# Shaping a nanobody against thioredoxin

Thioredoxin is a small redox protein that reduces disulfide bonds in other proteins.

Target sequence: MTKYIKDINDTSFDKDVLKSKLPVLVDFWAGWCVPCKTVSIILDEISKKYINKIKIVKINVDLNKIVPEKFNIRGIPTLILFKNGKNIAQKVGSLTKNELISFIDNNI

Starting nanobody (VHH): QLQLVESGGGLVQAGGSLRLSCTASGSAYAMGWFRQGPGKEREFVAVIYVSSGSIYYVDSVKGRFTISRDNAKNTLYLQMNSLKSEDTAVYYCAAKVGEYSIFNYWGKGTRVTVSS

Predicted complex (target, then binder):
Amino acid sequence: MTKYIKDINDTSFDKDVLKSKLPVLVDFWAGWCVPCKTVSIILDEISKKYINKIKIVKINVDLNKIVPEKFNIRGIPTLILFKNGKNIAQKVGSLTKNELISFIDNNI
Amino acid sequence: QLQLVESGGGLVQAGGSLRLSCTASGSAYAMGWFRQGPGKEREFVAVIYVSSGSIYYVDSVKGRFTISRDNAKNTLYLQMNSLKSEDTAVYYCAAKVGEYSIFNYWGKGTRVTVSS
Repeated sequence: MTKYIKDINDTSFDKDVLKSKLPVLVDFWAGWCVPCKTVSIILDEISKKYINKIKIVKINVDLNKIVPEKFNIRGIPTLILFKNGKNIAQKVGSLTKNELISFIDNNI
Repeated sequence: QLQLVESGGGLVQAGGSLRLSCTASGSAYAMGWFRQGPGKEREFVAVIYVSSGSIYYVDSVKGRFTISRDNAKNTLYLQMNSLKSEDTAVYYCAAKVGEYSIFNYWGKGTRVTVSS
């Protein structure tokens, strides 16, 4: 994979997120969401820093209905950090690069 | 509660045009169109952000569909040109009231059928 961020869906969420050995940062996004594009760029920029420390995945909330409903996603962008199959931290709205790094580092 | 009422759907031949309208009962941060084809998931079509005027389309409709808004009438439009059979769907007007919210307010939809 040339980038370190995987697009996932409702059917792969259990394997890629809940059963992951590493903590997983999940980015909930949609094509109409302007601040989601900014978060996506920041995630691409920092992804190499977290190789073997976390997995970073994205799920489109227009194409996937089950996971966003299960986690009560009412706003985007939303970042959720999962560890051992549990939601351990969550952030709604845009962040700066430093805020995103702090969000990850303070919770792993 | 924000109420949205669509109109303008109908039967049209491929290559034809339709204009959808949606009247809103109140203010929104953004308004848009979604559609659901037979046996398919609902998909994003177009959005207009009220204050900035920013507009975004799904790629499959770029150059054929135009979203616009009449502020005085609080009415959203979708001009659909060069219609194709794959545009057949129920079209929903939708609104979001916050910068980061999802679309929480939905109309009942208006049916568009494109015949070949």

The site spans the target's Gly31 to Pro35, where a loop enters a helix, and neighboring loops at Ile73 to Pro77 and Gly93 to Ser94. Residues are numbered sequentially along each chain, not by an antibody scheme. However plausible, all structures and binding effects here are computed, not measured.

## 1. Y49M

Is the Y49M variant worth synthesizing for tighter binding?

Result: No, it is predicted to bind far worse than the start. The binder's Tyr49 hydrogen-bonds to the backbone of target Trp32 and rests against Val34. With methionine, no reliable binding pose emerges, plausibly because both hydroxyl and ring are gone.

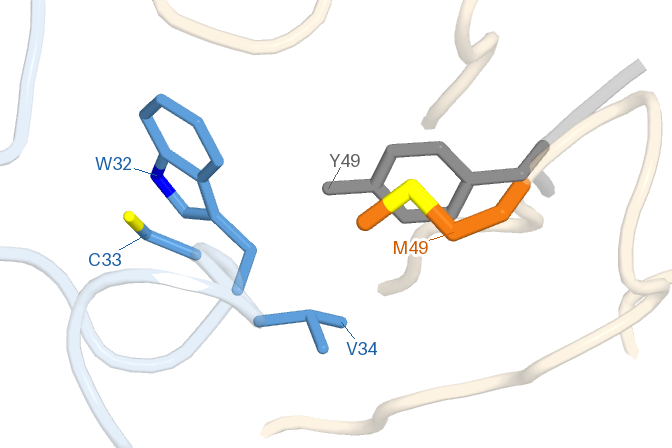
Y49M near target Trp32, Cys33 and Val34, with the old side chain gray, the new one orange and target residues blue. Here and below, any dashes link polar atoms that lie close in one sampled model; the text follows the consensus of the predictions, so the two can differ.

## 2. V47L

Is the V47L variant a poorer binder than the best design so far?

Result: Yes, it is modelled as poorer. Leucine touches target Trp32 as valine does, but the binder's Ile102 loses its contact with that tryptophan. The extra bulk may disturb how the surrounding side chains fit the ring.

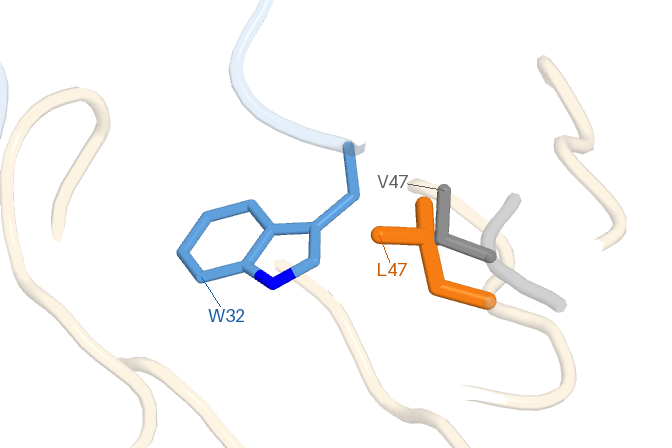
V47L beside target Trp32.

## 3. Y49I, Y100N, I102Y

Assume Y49I, Y100N and I102Y are introduced. Is binding predicted to drop?

Result: Yes, steeply. Beforehand, the binder's Tyr49 meets target Trp32 and Val34, its Tyr100 meets Pro35, Ile76, Gly93 and Ser94, and its Ile102 meets Trp32, Arg74 and Gly75. With all three patches altered, the nanobody cannot be placed with confidence, and no single mutation can be blamed.

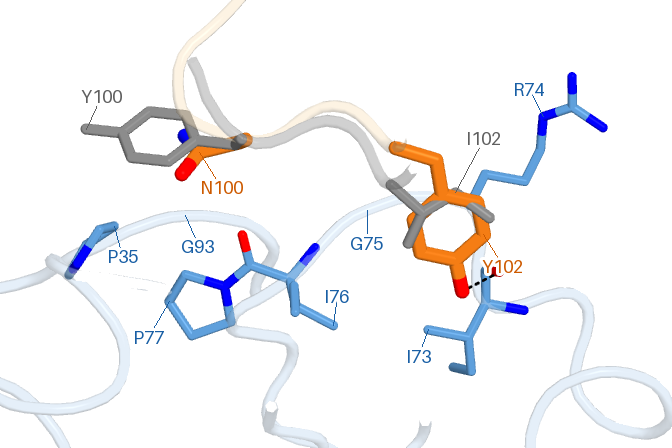
Y100N and I102Y near target Pro35, Arg74, Ile76 and Gly93.

## 4. Y100D, F103L

Does the variant with Y100D and F103L lose affinity?

Result: Yes, predicted affinity falls sharply, and no convincing complex forms. Aspartate puts a short, charged group where tyrosine covers target Pro35 and Gly93, while leucine removes an aromatic partner of target Trp32. Either could be costly.

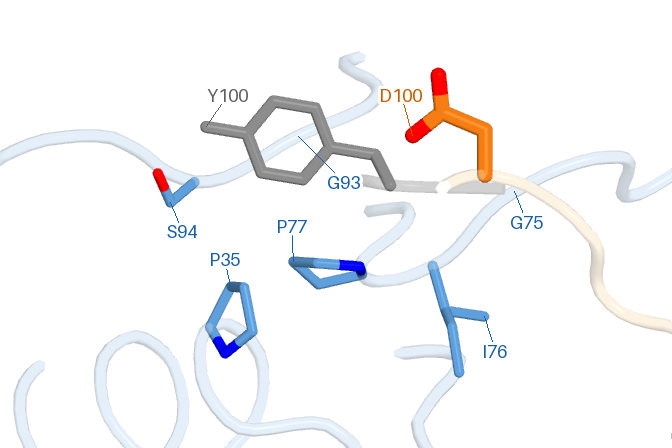
Y100D near target Pro35, Ile76, Gly93 and Ser94.

## 5. K96Y, Y100L, F103M

Is binding lost with K96Y, Y100L and F103M?

Result: Yes, a large decline is expected. The binder's Lys96 and Phe103 both lie against target Trp32, and its Tyr100 hydrogen-bonds to target Ser94. The replacements all offer nonpolar surface, yet the pose becomes uncertain, suggesting that hydrophobicity alone is insufficient.

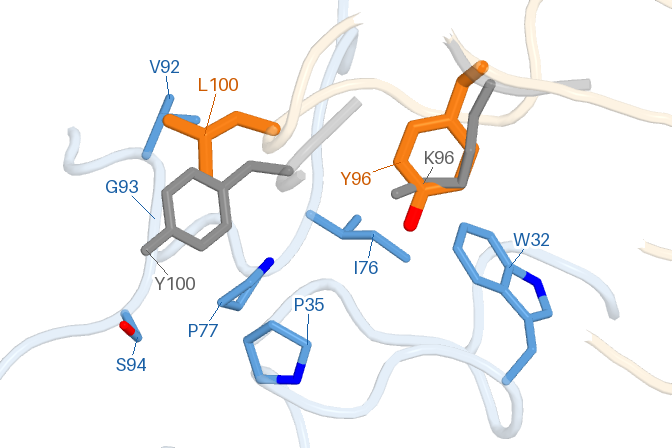
Y100L and K96Y near target Trp32, Pro35 and Ser94.

## 6. Y100H, F103Y

What is the verdict on Y100H with F103Y?

Result: Strongly detrimental in the prediction, with no dependable pose. Both positions stay aromatic, but histidine offers target Pro35 a smaller, more polar ring, and tyrosine adds a hydroxyl to the ring facing target Trp32. At least one of these spots seems sensitive to modest changes.

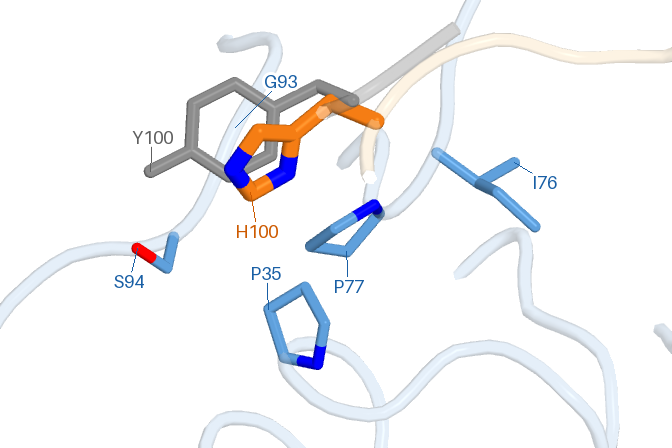
Y100H near target Pro35, Ile76 and Gly93.

## 7. K96N, E99K, S101F

Is a variant with K96N, E99K and S101F worth making for tighter binding?

Result: No, it is expected to bind far worse, and the start remains the best design so far. There, the binder's Lys96 contacts target Trp32, its Glu99 has no stable partner, and its Ser101 only grazes target Trp32, Arg74 and Gly75. Phenylalanine might crowd that spot, but without a trustworthy pose the cause stays open.

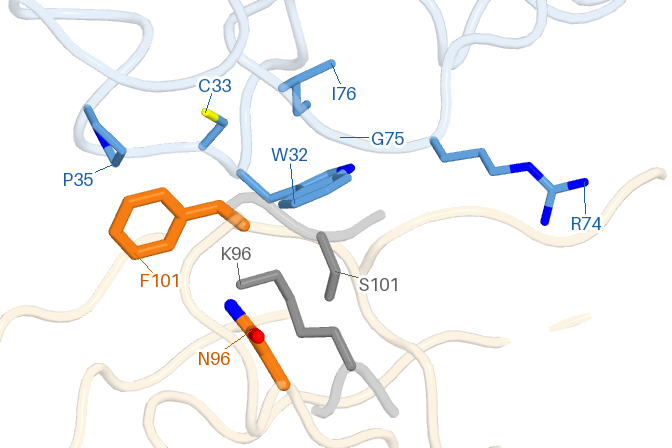
S101F and K96N near target Trp32, Arg74 and Gly75.

## 8. K96F, V97E, I102L

Do K96F, V97E and I102L make a poorer binder?

Result: No, the variant is predicted to bind better, and all three mutations carry forward. Binder position 96 still contacts target Trp32, and position 97 still lacks a lasting contact. The binder's Leu102 keeps target Trp32 and Arg74 and reaches Ile76 instead of Gly75, though the backbone hydrogen bond to Arg74 is no longer consistently seen. Leucine's branching may suit this nonpolar patch, but its contribution is not isolated.

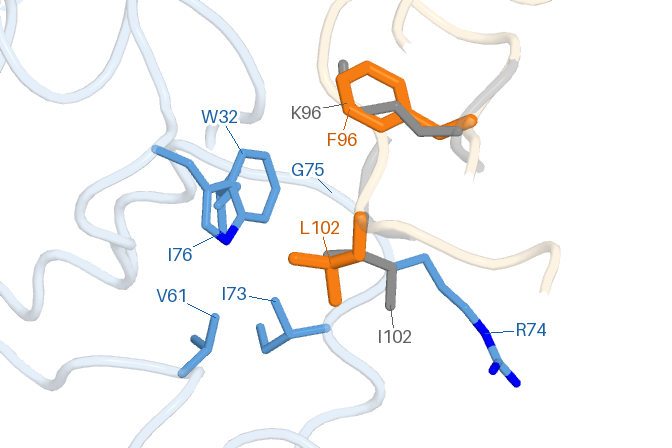
I102L and K96F near target Trp32, Arg74 and Ile76.

## 9. E97T

Suppose E97T is introduced. Is binding predicted to drop?

Result: No, it is predicted to rise, and Thr97 is kept. Neither side chain touches the target steadily, so contacts do not explain the gain. An indirect effect on the shape of the binder's loop is possible.

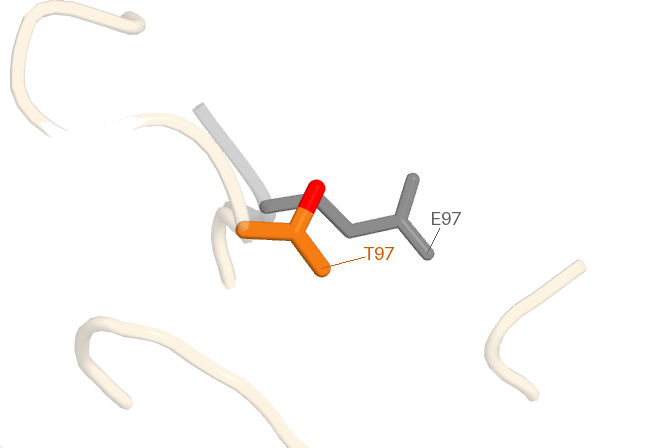
E97T, with no target residue close enough to be drawn.

## 10. S101G, F103R

Does the variant with S101G and F103R lose affinity?

Result: Yes, computed affinity drops greatly, and the pose is unresolved. Glycine removes a side chain that skims the target and may loosen the loop. Arginine brings a charge where phenylalanine lies against target Trp32, which may spoil nonpolar packing.

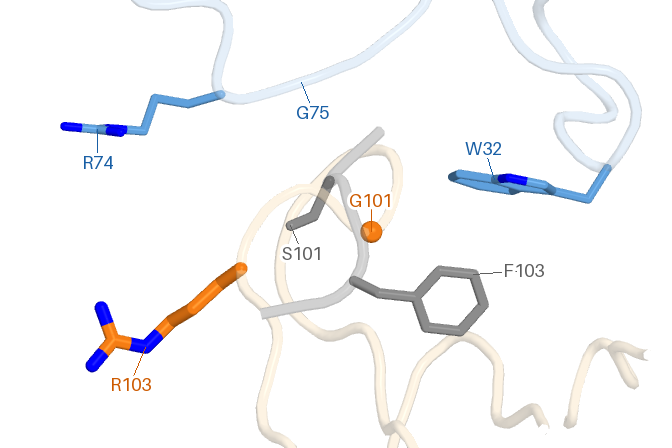
S101G and F103R, laid onto the earlier design's pose, near target Trp32, Arg74 and Gly75.

## 11. S101N

Is binding lost with S101N?

Result: Yes, modelled binding declines. Asparagine, like serine, only brushes target Trp32, Arg74 and Gly75, so the contacts offer no explanation. Serine's small size may simply suit this part of the loop.

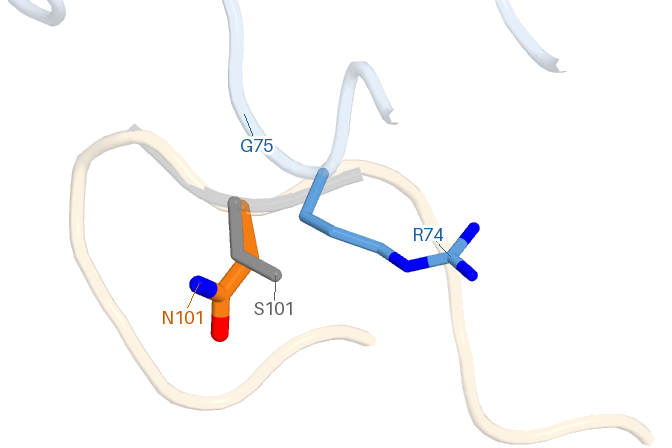
S101N beside target Arg74 and Gly75.

## 12. F103L

What is the verdict on F103L alone?

Result: It is predicted to be highly detrimental. The binder's Phe103 sits against target Trp32, and leucine leaves no credible pose. Since leucine is also hydrophobic, the size or flat face of the aromatic ring probably matters.

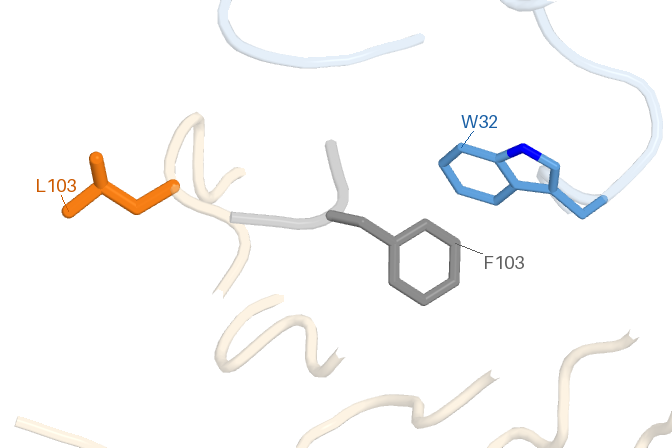
F103L, laid onto the earlier design's pose, beside target Trp32.

## 13. S101T, L102F

Is a variant with S101T and L102F worth synthesizing for tighter binding?

Result: No, its predicted binding is far worse. The binder's Leu102 fits among target Trp32, Arg74 and Ile76, with its Ser101 at the edge of contact. Both mutations add bulk and no clear pose results, so crowding by either is a reasonable guess.

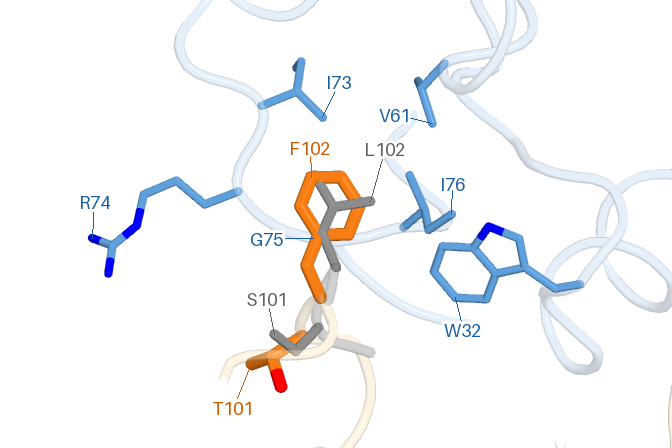
L102F and S101T near target Trp32, Arg74, Gly75 and Ile76.

## 14. V47G, F96K

Is the variant with V47G and F96K a poorer binder than the best design so far?

Result: No, it is modelled as better, and both mutations are kept. The restored Lys96 contacts target Trp32 as phenylalanine does, while Gly47 gives up valine's contact with it. The binder's Tyr56 also trades target Val34 and Lys37 for Gly31. Extra room at position 47 may let the interface settle, consistent with the V47L result, but neither mutation can take sole credit.

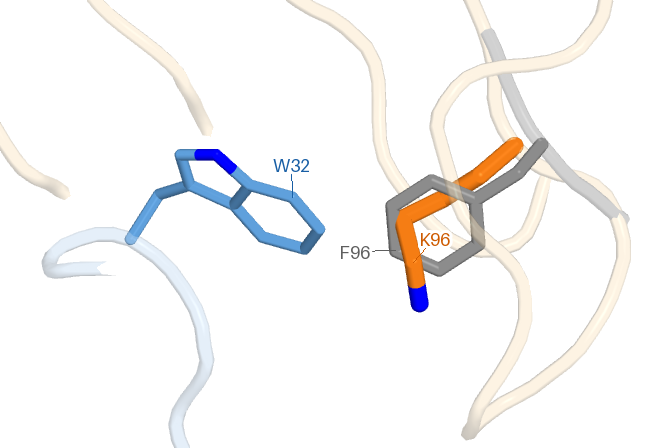
F96K beside target Trp32.

## 15. L102R

Assume L102R is introduced. Is binding predicted to drop?

Result: Yes, by a wide margin. Arginine hydrogen-bonds to the backbones of target Val61 and Ile73 and lies along Arg74 to Ile76. However, it loses leucine's contact with target Trp32 and brings positive charge near target Lys65, while the binder's Tyr100 loses its packing against target Ser94. Repulsion and lost packing likely outweigh the new hydrogen bonds.

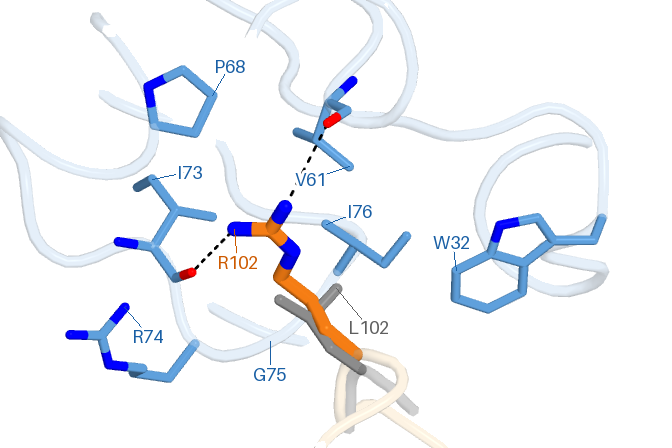
L102R near target Trp32, Val61, Ile73 and Arg74.

## 16. Y56S, Y100H

Does the variant with Y56S and Y100H lose affinity?

Result: Yes, a large loss is predicted. The binder's Tyr56 leans on target Gly31 and Trp32, which serine scarcely reaches. Its His100 keeps target Pro35, Gly93 and the backbone hydrogen bond with Ile76, but loses Ser94. Both smaller side chains cover less of the target, which may explain the loss.

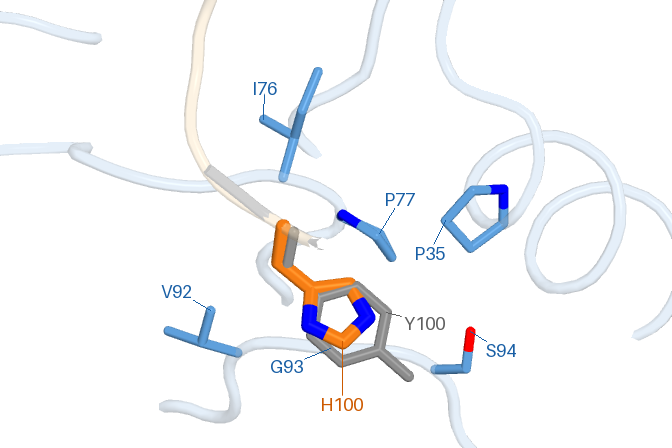
Y100H near target Pro35, Ile76, Gly93 and Ser94.

## The best design and what the target wants

Variant 14 is the best overall. It differs from the start by V47G, V97T and I102L, and is predicted to bind far better, with a confidently modelled interface.

Final sequence: QLQLVESGGGLVQAGGSLRLSCTASGSAYAMGWFRQGPGKEREFVAGIYVSSGSIYYVDSVKGRFTISRDNAKNTLYLQMNSLKSEDTAVYYCAAKTGEYSLFNYWGKGTRVTVSS

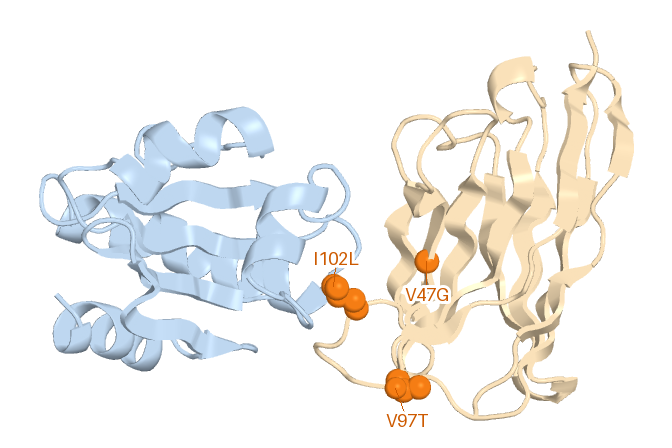
The final complex, with the target pale blue, the binder pale orange and side chains that differ from the start as orange spheres.

The predictions favor surrounding target Trp32 with rings and hydrocarbon chains, here from the binder's Phe44, Tyr56, Lys96, Leu102 and Phe103. On the binder, they also favor Tyr49 for hydrogen bonds to the backbones of target Trp32 and Val34, and Tyr100 for covering target Pro35, Gly93 and Ser94 while pairing with the Ile76 backbone. Single mutations support Tyr49 and Phe103, whereas the evidence for Tyr56 and Tyr100 comes only from combinations.

Elsewhere on the binder, the predictions lean toward a small residue at 47, threonine over glutamate at 97, serine at 101 and a branched aliphatic side chain at 102, with lysine or phenylalanine tolerated at 96. They disfavor losing the rings at 49 or 103, adding bulk at 47 or 101, and placing positive charge at 102 near target Lys65.